# Reshaping an antibody against a thioredoxin domain

Our target is a thioredoxin domain-containing protein from a Marinimicrobia bacterium, possibly just one domain of it: MLQRKNESYTLRFVHRLWIFGFFFCFNCGGFELRLITVDELLREVRSYRGEKAVLVNIWATWCKPCVDEFPMIVNLENTEKDLKVIFVSADFIDNKKEVKKFLIQQNLKEDLFIKNQKDQKFIDGLHKDWTGALPFTILFGKTTGKVVDYWEGKRSKKEFLAAIRKTIK

We start from this antibody Fv: VH: QVQLVQSGAEVKKPGSSVKVSCKASGGGFGYHDNSWVRQAPGQGLEWMGSIDVYEGETNYAQKFQGRVTITADESTSTAYMELSSLRSEDTAVYYCARHQFFTPLHWGQGTLVTVSS VL: DIQMTQSPSSVSASVGDRVTITCRASQGIGKKLNWYQQKPGKAPKLLIYAAKGEISGVPSRFSGSGSGTDFTLTISSLQPEDFATYYCQQYKNPPTFGQGTKVEIK

Co-folded model of the target and the binder:
Amino acid sequence: MLQRKNESYTLRFVHRLWIFGFFFCFNCGGFELRLITVDELLREVRSYRGEKAVLVNIWATWCKPCVDEFPMIVNLENTEKDLKVIFVSADFIDNKKEVKKFLIQQNLKEDLFIKNQKDQKFIDGLHKDWTGALPFTILFGKTTGKVVDYWEGKRSKKEFLAAIRKTIK
Amino acid sequence: QVQLVQSGAEVKKPGSSVKVSCKASGGGFGYHDNSWVRQAPGQGLEWMGSIDVYEGETNYAQKFQGRVTITADESTSTAYMELSSLRSEDTAVYYCARHQFFTPLHWGQGTLVTVSS
Amino acid sequence: DIQMTQSPSSVSASVGDRVTITCRASQGIGKKLNWYQQKPGKAPKLLIYAAKGEISGVPSRFSGSGSGTDFTLTISSLQPEDFATYYCQQYKNPPTFGQGTKVEIK
Repeated sequence: MLQRKNESYTLRFVHRLWIFGFFFCFNCGGFELRLITVDELLREVRSYRGEKAVLVNIWATWCKPCVDEFPMIVNLENTEKDLKVIFVSADFIDNKKEVKKFLIQQNLKEDLFIKNQKDQKFIDGLHKDWTGALPFTILFGKTTGKVVDYWEGKRSKKEFLAAIRKTIK
Repeated sequence: QVQLVQSGAEVKKPGSSVKVSCKASGGGFGYHDNSWVRQAPGQGLEWMGSIDVYEGETNYAQKFQGRVTITADESTSTAYMELSSLRSEDTAVYYCARHQFFTPLHWGQGTLVTVSS
Repeated sequence: DIQMTQSPSSVSASVGDRVTITCRASQGIGKKLNWYQQKPGKAPKLLIYAAKGEISGVPSRFSGSGSGTDFTLTISSLQPEDFATYYCQQYKNPPTFGQGTKVEIK
């Protein structure tokens, strides 16, 4: 409870901070999935223009190829300094807890998104050539902020890196 | 975790109508299309129609045009399929399905409708 | 409407056999094809989406291939629990099912 009566912060107080900090860190699993529309997603993407290329990956917990390639994509953001990765879950909203658990297992700490929009509007707003098949990956150029590449289906690390090279340069 | 629960079995007389309900659990009901498929005894699957729950737009198989009405109620997260002018050939199990990106990922348990005199 | 023709209409096979089921569309549908398994008295279960997309929890012995007009579902090593009827469905518009393929275990 944070409403403790302005108790003094002293060294004996460290016990409380550790207990509270420990509990608060376990409650860090309270990362909220941010509900997102396609327009909000594209605004997120545009905020990186001039600084990073952006890889958007649309996935779902029921989609085995999505789940299989996920750890590799997470690692790309860690190793490719001019790349931002944004994952958006297409799961039903009532599956938020399972989505959140998976993202936490991947050591994702921020920018946790789940689609909150009619499927057809989200698909059409993201790219006209997307059939809605998952996974869907779309890359935005570092300098232009415009689409450079996109594909449906699972790909290898080598294929991802080849596409990323086009976006960073 | 998404569950689709359909109304119970019905016995109907020829010439009457039946309305089958399909209740979805959870949120985002209007974000996903609902469709209906039937299966007569010993027969294959037959697509009947769908509704874009958000826009209210319906799409019906030609065979059922004029006899089928698919509706949805967002406030109760329930879709309905009504089939009128029933015949003995309409005896079937009726399934609802809920789509995610054109993928009918979840299906109701089915509703047996028996049309007999 | 797009007609879907499945082959064979039935197959009798032993445990461990490779089973192949084909679907042919009367016109091009790209990859807009799903495969379903249906056991007696149960609702259809989605096995494969978008011609070859795998579903979490579906055994890896099930695979899909093809595009355009010709599609295949393969069960690489038939198991006793795979006794069922299998359907393809195109969803380009309006959706239509194949007539089904009944797989029987010898």

The site centres on two aromatic loop residues of the target, W62 and F92. Nearby lie a largely hydrophobic patch around I123, W130 and L134, and the lysines K64, K118 and K121.

Antibody residues are marked HC (heavy chain) or LC (light chain), and unmarked residues belong to the target. Numbering is sequential along each chain. Every structure and binding effect here is predicted, not measured, and may be mistaken.

## Round 1: LC E54→Y

We begin with LC E54→Y, which comes out far behind in the prediction. This CDR-L2 glutamate lies against K64, and their backbones share a hydrogen bond. With tyrosine, the complex cannot be placed reliably. Perhaps the ring is too bulky here.

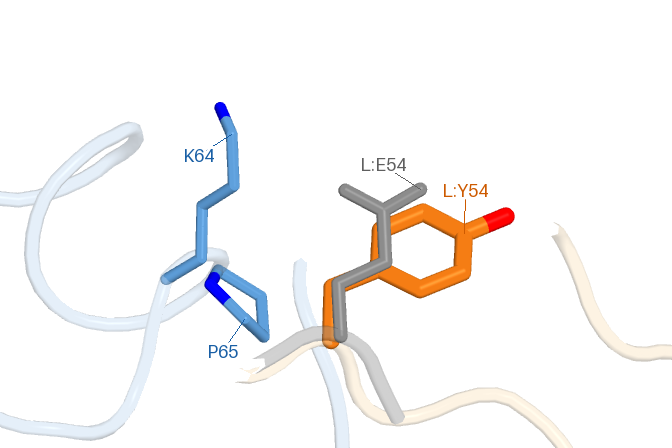
LC E54→Y near target K64 and P65, with the old side chain gray, the new one orange and the target blue. Only one of the repeated predictions is pictured each time, with dashes for its possible hydrogen bonds; some don't hold up in repeat predictions, and the text doesn't count them.

## Round 2: HC Y31→F + D52→G + L105→D

Together, HC Y31→F + D52→G + L105→D underperform badly in silico, leaving no dependable binding geometry. HC Y31, beside N116 through K118, loses its hydroxyl. HC D52 gives up the carboxylate that pairs with K118, and a charge replaces HC L105 against W62 and F92. Any of these could be responsible.

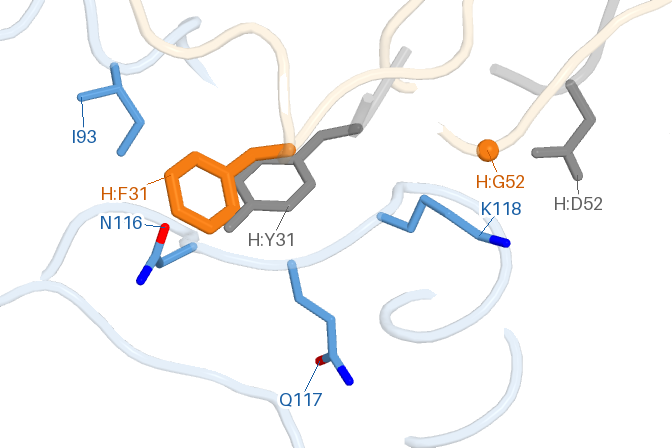
HC Y31→F + D52→G with target I93, N116, Q117 and K118.

## Round 3: HC Q100→E

HC Q100→E is predicted to diminish binding. The CDR-H3 glutamine hydrogen-bonds to W62 and the A90 backbone. Glutamate keeps the first bond and trades the second for one to the F92 backbone, but it puts a negative charge near D91. Repulsion probably outweighs a new salt bridge between LC E54 and K64.

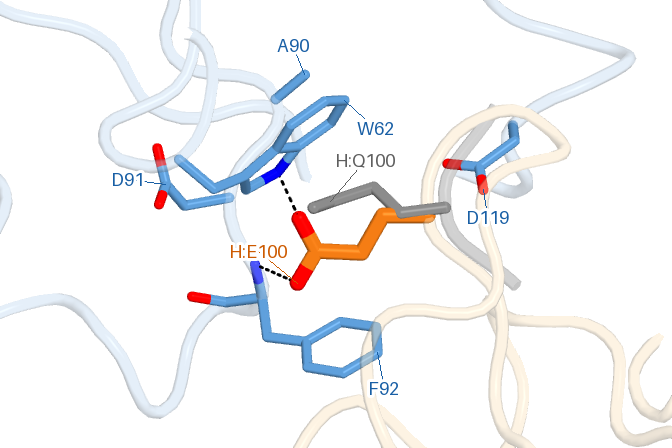
HC Q100→E among target W62, A90, D91, F92 and D119.

## Round 4: HC Q100→S

HC Q100→S comes out ahead in the prediction and becomes the current lead. Serine retains the A90 backbone bond and the F92 contact while withdrawing from W62 and D91. Elsewhere, HC Y31 now reaches I93. A small, neutral hydrogen-bonding group seems to suit this spot.

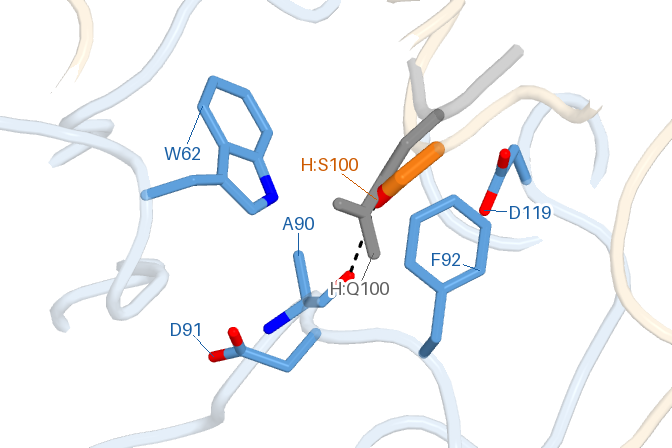
HC Q100→S among target W62, A90, D91, F92 and D119.

## Round 5: HC F101→M

With HC F101→M, the modelled interface improves, and we carry it forward. Like phenylalanine, methionine nestles among A90, D119, I123, W130, G132 and L134 and bonds to D119 through its backbone. The K115 contact goes, while HC S100 gains a hydrogen bond to W62. A flexible hydrophobic chain may fit this pocket more comfortably than a rigid ring.

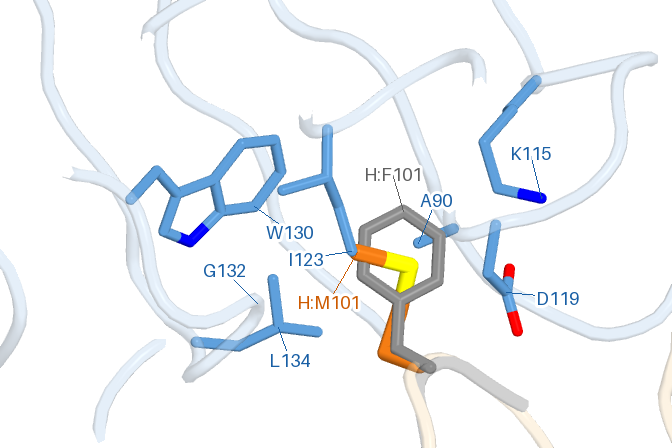
HC F101→M with target A90, K115, D119, I123, W130, G132 and L134.

## Round 6: LC I55→V

LC I55→V is predicted to be harmless but no help, so the current lead stands. Isoleucine rests against W62, whereas the shorter valine only grazes W62 and K64. The bond from HC S100 to W62 also disappears, suggesting that neither interaction is critical.

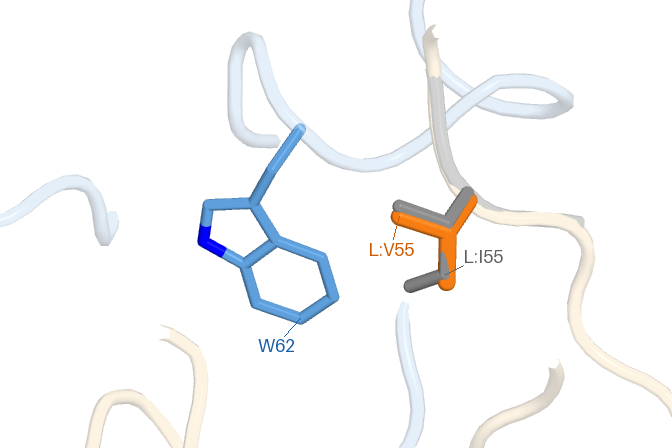
LC I55→V beside target W62.

## Round 7: HC T103→N

Under HC T103→N, the modelled interface deteriorates sharply. This CDR-H3 threonine sits against W62. Asparagine instead hydrogen-bonds to W62 and the A90 backbone and touches F92. Those contacts do not explain the loss, though threonine's branched shape might help support the loop.

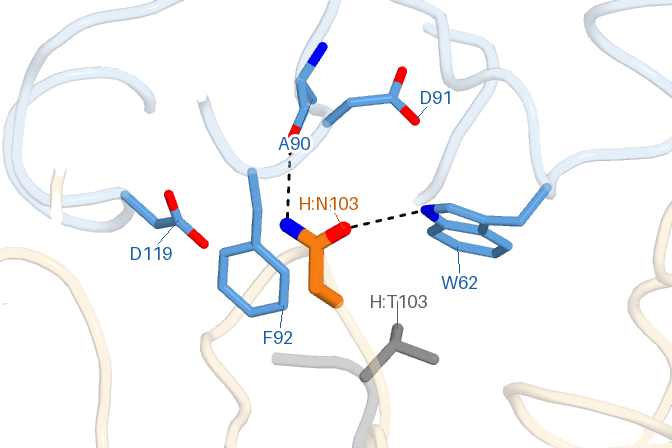
HC T103→N with target W62, A90, D91, F92 and D119.

## Round 8: HC G28→N

HC G28→N performs about the same in silico and is not kept. In CDR-H1, glycine merely brushes I93, while asparagine settles against it and hydrogen-bonds to N116. Meanwhile, HC S100 lets go of W62. Extra contacts at the rim do not guarantee a net gain.

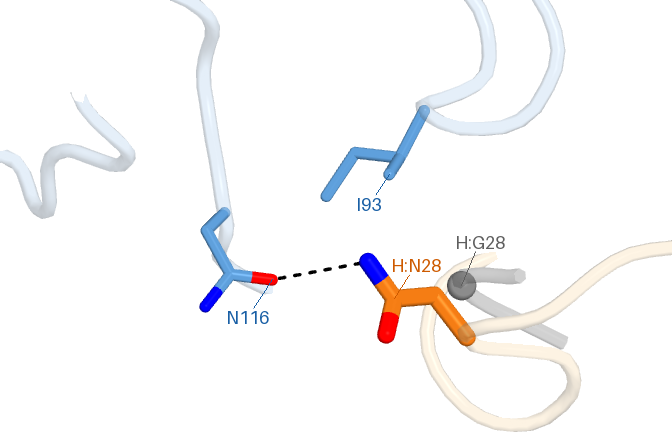
HC G28→N near target I93 and N116.

## Round 9: HC F102→Y + LC K31→R + LC E54→Y

The combination HC F102→Y + LC K31→R + LC E54→Y is predicted to be very harmful. HC F102 lies along D119, Q120 and I123. Tyrosine keeps I123 and makes a backbone bond to D119, but loses Q120. LC R31 adds a salt bridge to E152, and LC Y54 preserves the K64 contacts. Elsewhere, HC S100 leaves W62 and HC M101 loosens against D119. Round 1 makes LC Y54 a suspect, but we cannot apportion the blame.

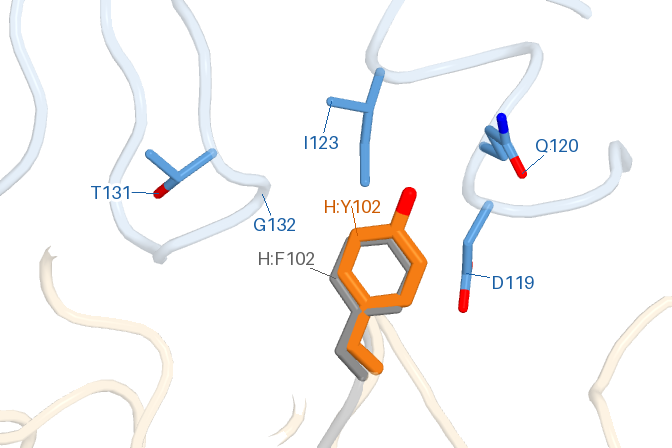
HC F102→Y with target D119, Q120, I123, T131 and G132.

## Round 10: HC S100→E + F102→P + T103→N

HC S100→E + F102→P + T103→N falls far behind in the prediction, and no trustworthy arrangement of the complex emerges. The first and third substitutions install residues that already fared poorly alone. Proline also removes the ring beside I123 and restricts the CDR-H3 backbone, which may compound the trouble.

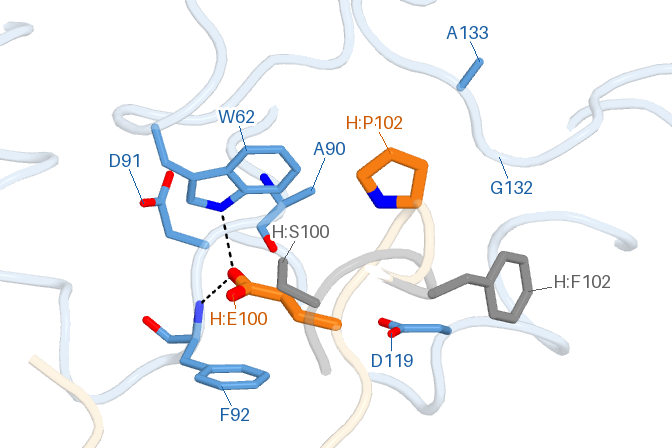
HC S100→E + F102→P with target W62, A90, D91, F92, D119, G132 and A133.

## Round 11: HC G28→N + HC H99→V + LC E54→L

HC G28→N + HC H99→V + LC E54→L is predicted to boost binding, and all three enter the current lead. HC N28 now makes a backbone hydrogen bond to D94. HC V99, like the histidine, only skims F92 and D119, and LC L54 keeps the glutamate's contacts with K64. Elsewhere, HC E57 gains a salt bridge to K118, and HC S100 releases W62. We can credit only the set.

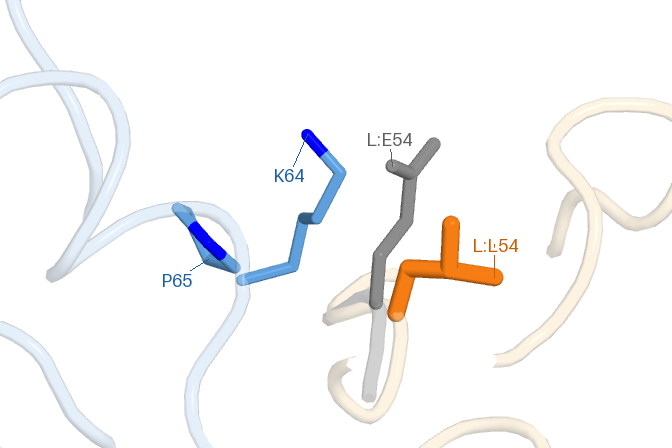
LC E54→L near target K64 and P65.

## Round 12: LC I55→V

On this new background, LC I55→V comes out level in the prediction and is set aside. Valine again slackens the contact with W62, while LC Y49 picks up C63. The position appears to tolerate a smaller aliphatic residue.

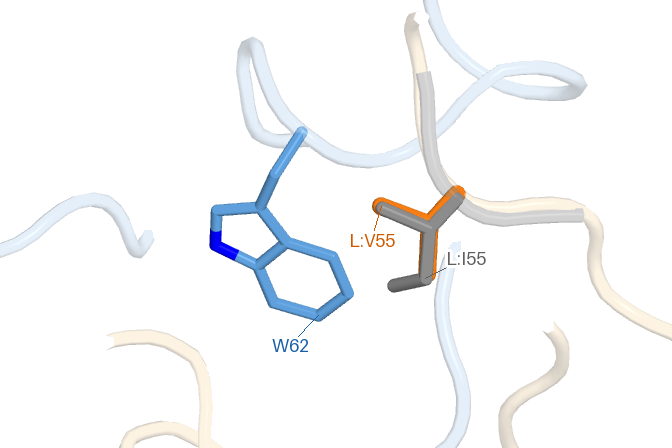
LC I55→V next to target W62.

## Round 13: LC I55→F

LC I55→F underperforms in silico. Phenylalanine still meets W62, and LC Y49 again reaches C63, but neighbouring LC S56 loses its side-chain hydrogen bonds to the backbone of T61, W62 and K64. The larger ring plausibly nudges CDR-L2 out of alignment.

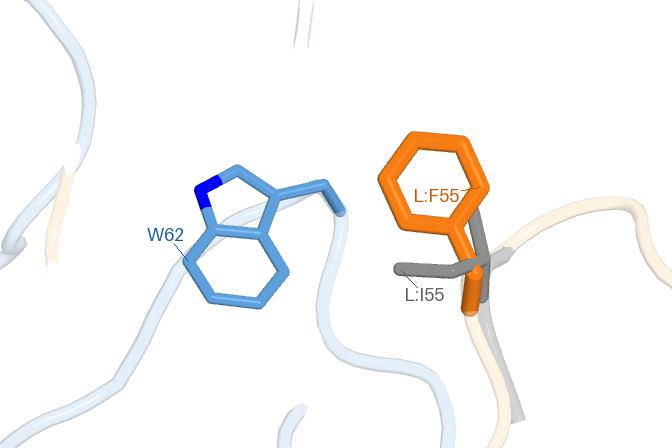
LC I55→F beside target W62.

## Round 14: LC L54→E

The reversal LC L54→E leaves the modelled interface about as good, and leucine stays. Both residues lie against K64 and share a backbone bond with it. HC Y31 exchanges Q117 for I93, and LC S56 loses its K64 bond. Since this and round 8 are both neutral, the gain in round 11 may come from HC V99 or from substitutions acting jointly.

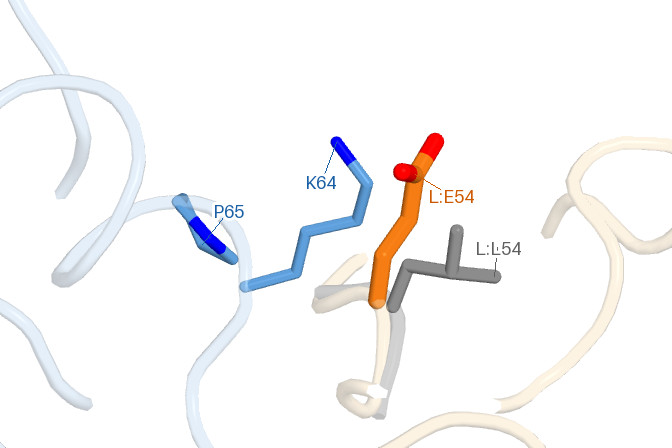
LC L54→E near target K64 and P65.

## Round 15: HC H32→S

HC H32→S is predicted to leave binding essentially unchanged, so we keep histidine. Serine still touches F92, and HC Y31 gains contact with K118. This CDR-H1 position does not seem to need a ring.

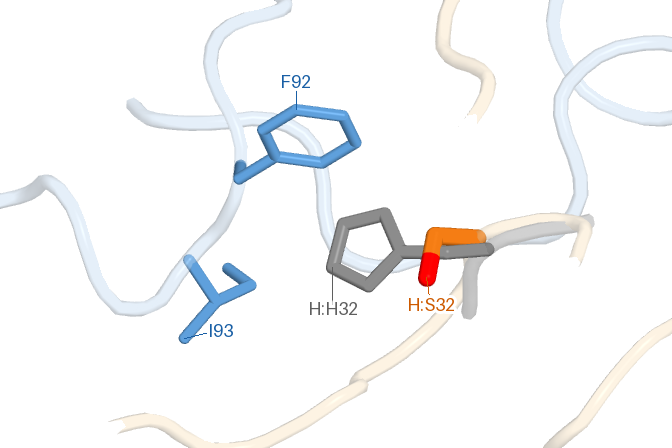
HC H32→S with target F92 and I93.

## Round 16: HC Y31→T + H32→L + M101→Q

For HC Y31→T + H32→L + M101→Q, the modelled interface deteriorates greatly. HC T31 abandons N116 and Q117 and scarcely reaches I93, HC L32 loses F92, and HC T103 parts from W62. HC Q101 gains W62 and a bond to the G132 backbone but leaves I123 and W130. A polar amide may be ill suited to that pocket, although the losses in CDR-H1 could matter as much.

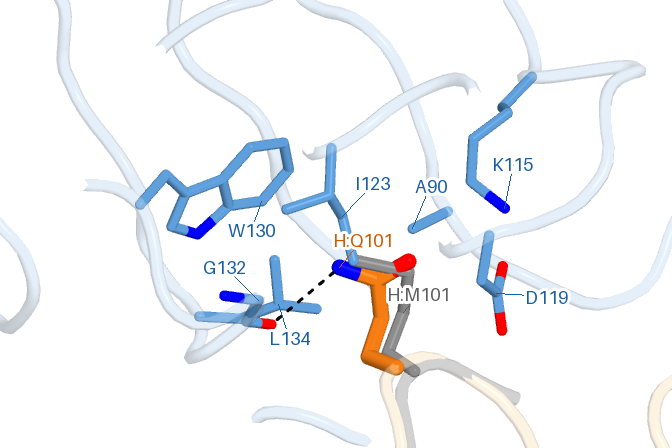
HC M101→Q with target A90, K115, D119, I123, W130, G132 and L134.

## Round 17: LC S56→N

LC S56→N is predicted to be harmless, without displacing the current lead. Serine's hydroxyl bonds to the backbone of T61, W62 and K64. Asparagine keeps only the T61 bond of these, but retains the backbone pairing with W62 and rests against W62 and K64, which may compensate.

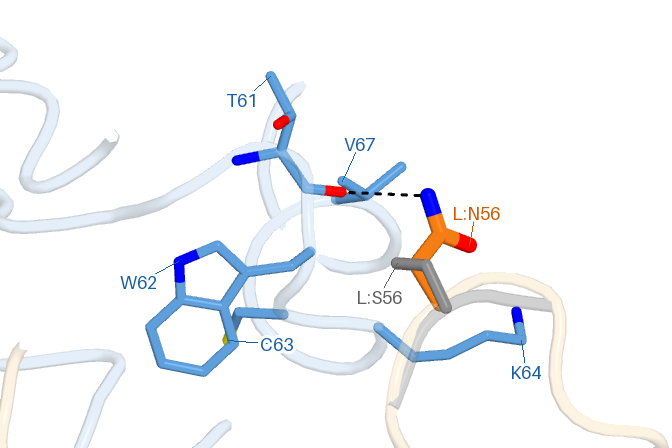
LC S56→N with target T61, W62, C63, K64 and V67.

## What this target wants

The best design is the lead from round 11, carrying HC G28→N + H99→V + Q100→S + F101→M and LC E54→L. It comes out far ahead of the start in the prediction, with a confidently modelled interface.

Its sequence is: VH: QVQLVQSGAEVKKPGSSVKVSCKASGGNFGYHDNSWVRQAPGQGLEWMGSIDVYEGETNYAQKFQGRVTITADESTSTAYMELSSLRSEDTAVYYCARVSMFTPLHWGQGTLVTVSS VL: DIQMTQSPSSVSASVGDRVTITCRASQGIGKKLNWYQQKPGKAPKLLIYAAKGLISGVPSRFSGSGSGTDFTLTISSLQPEDFATYYCQQYKNPPTFGQGTKVEIK

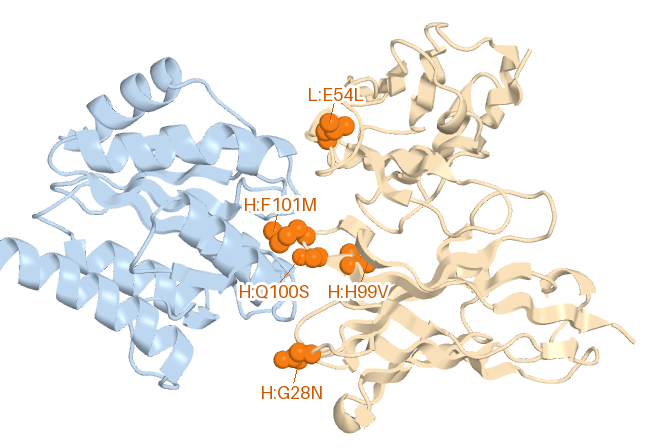
The whole final complex, with the target pale blue, the antibody pale orange and side chains that differ from the start as orange spheres.

The predictions favor an interface built around CDR-H3. HC position 100 prefers a small, neutral residue that bonds to the A90 backbone, and HC 101 a flexible hydrophobic one among I123, W130 and L134. Threonine at HC 103 is worth keeping against W62. HC F102 covers I123 and HC L105 spans W62 and F92, though neither is tested alone.

Around this core, the modelled complex pairs acidic HC D52, E55 and E57 with the K118/K121 patch, and HC R98 with D94. LC Y49 meets W62 and L134, while CDR-L2 follows the target's backbone from T61 to K64. There, the predictions accept leucine or glutamate at LC 54, isoleucine or valine at LC 55, and serine or asparagine at LC 56.

They disfavor a negative charge near D91, asparagine at HC 103, and the aromatic rings tried at LC 54 and 55. Throughout, a good fit seems to matter more than an added hydrogen bond.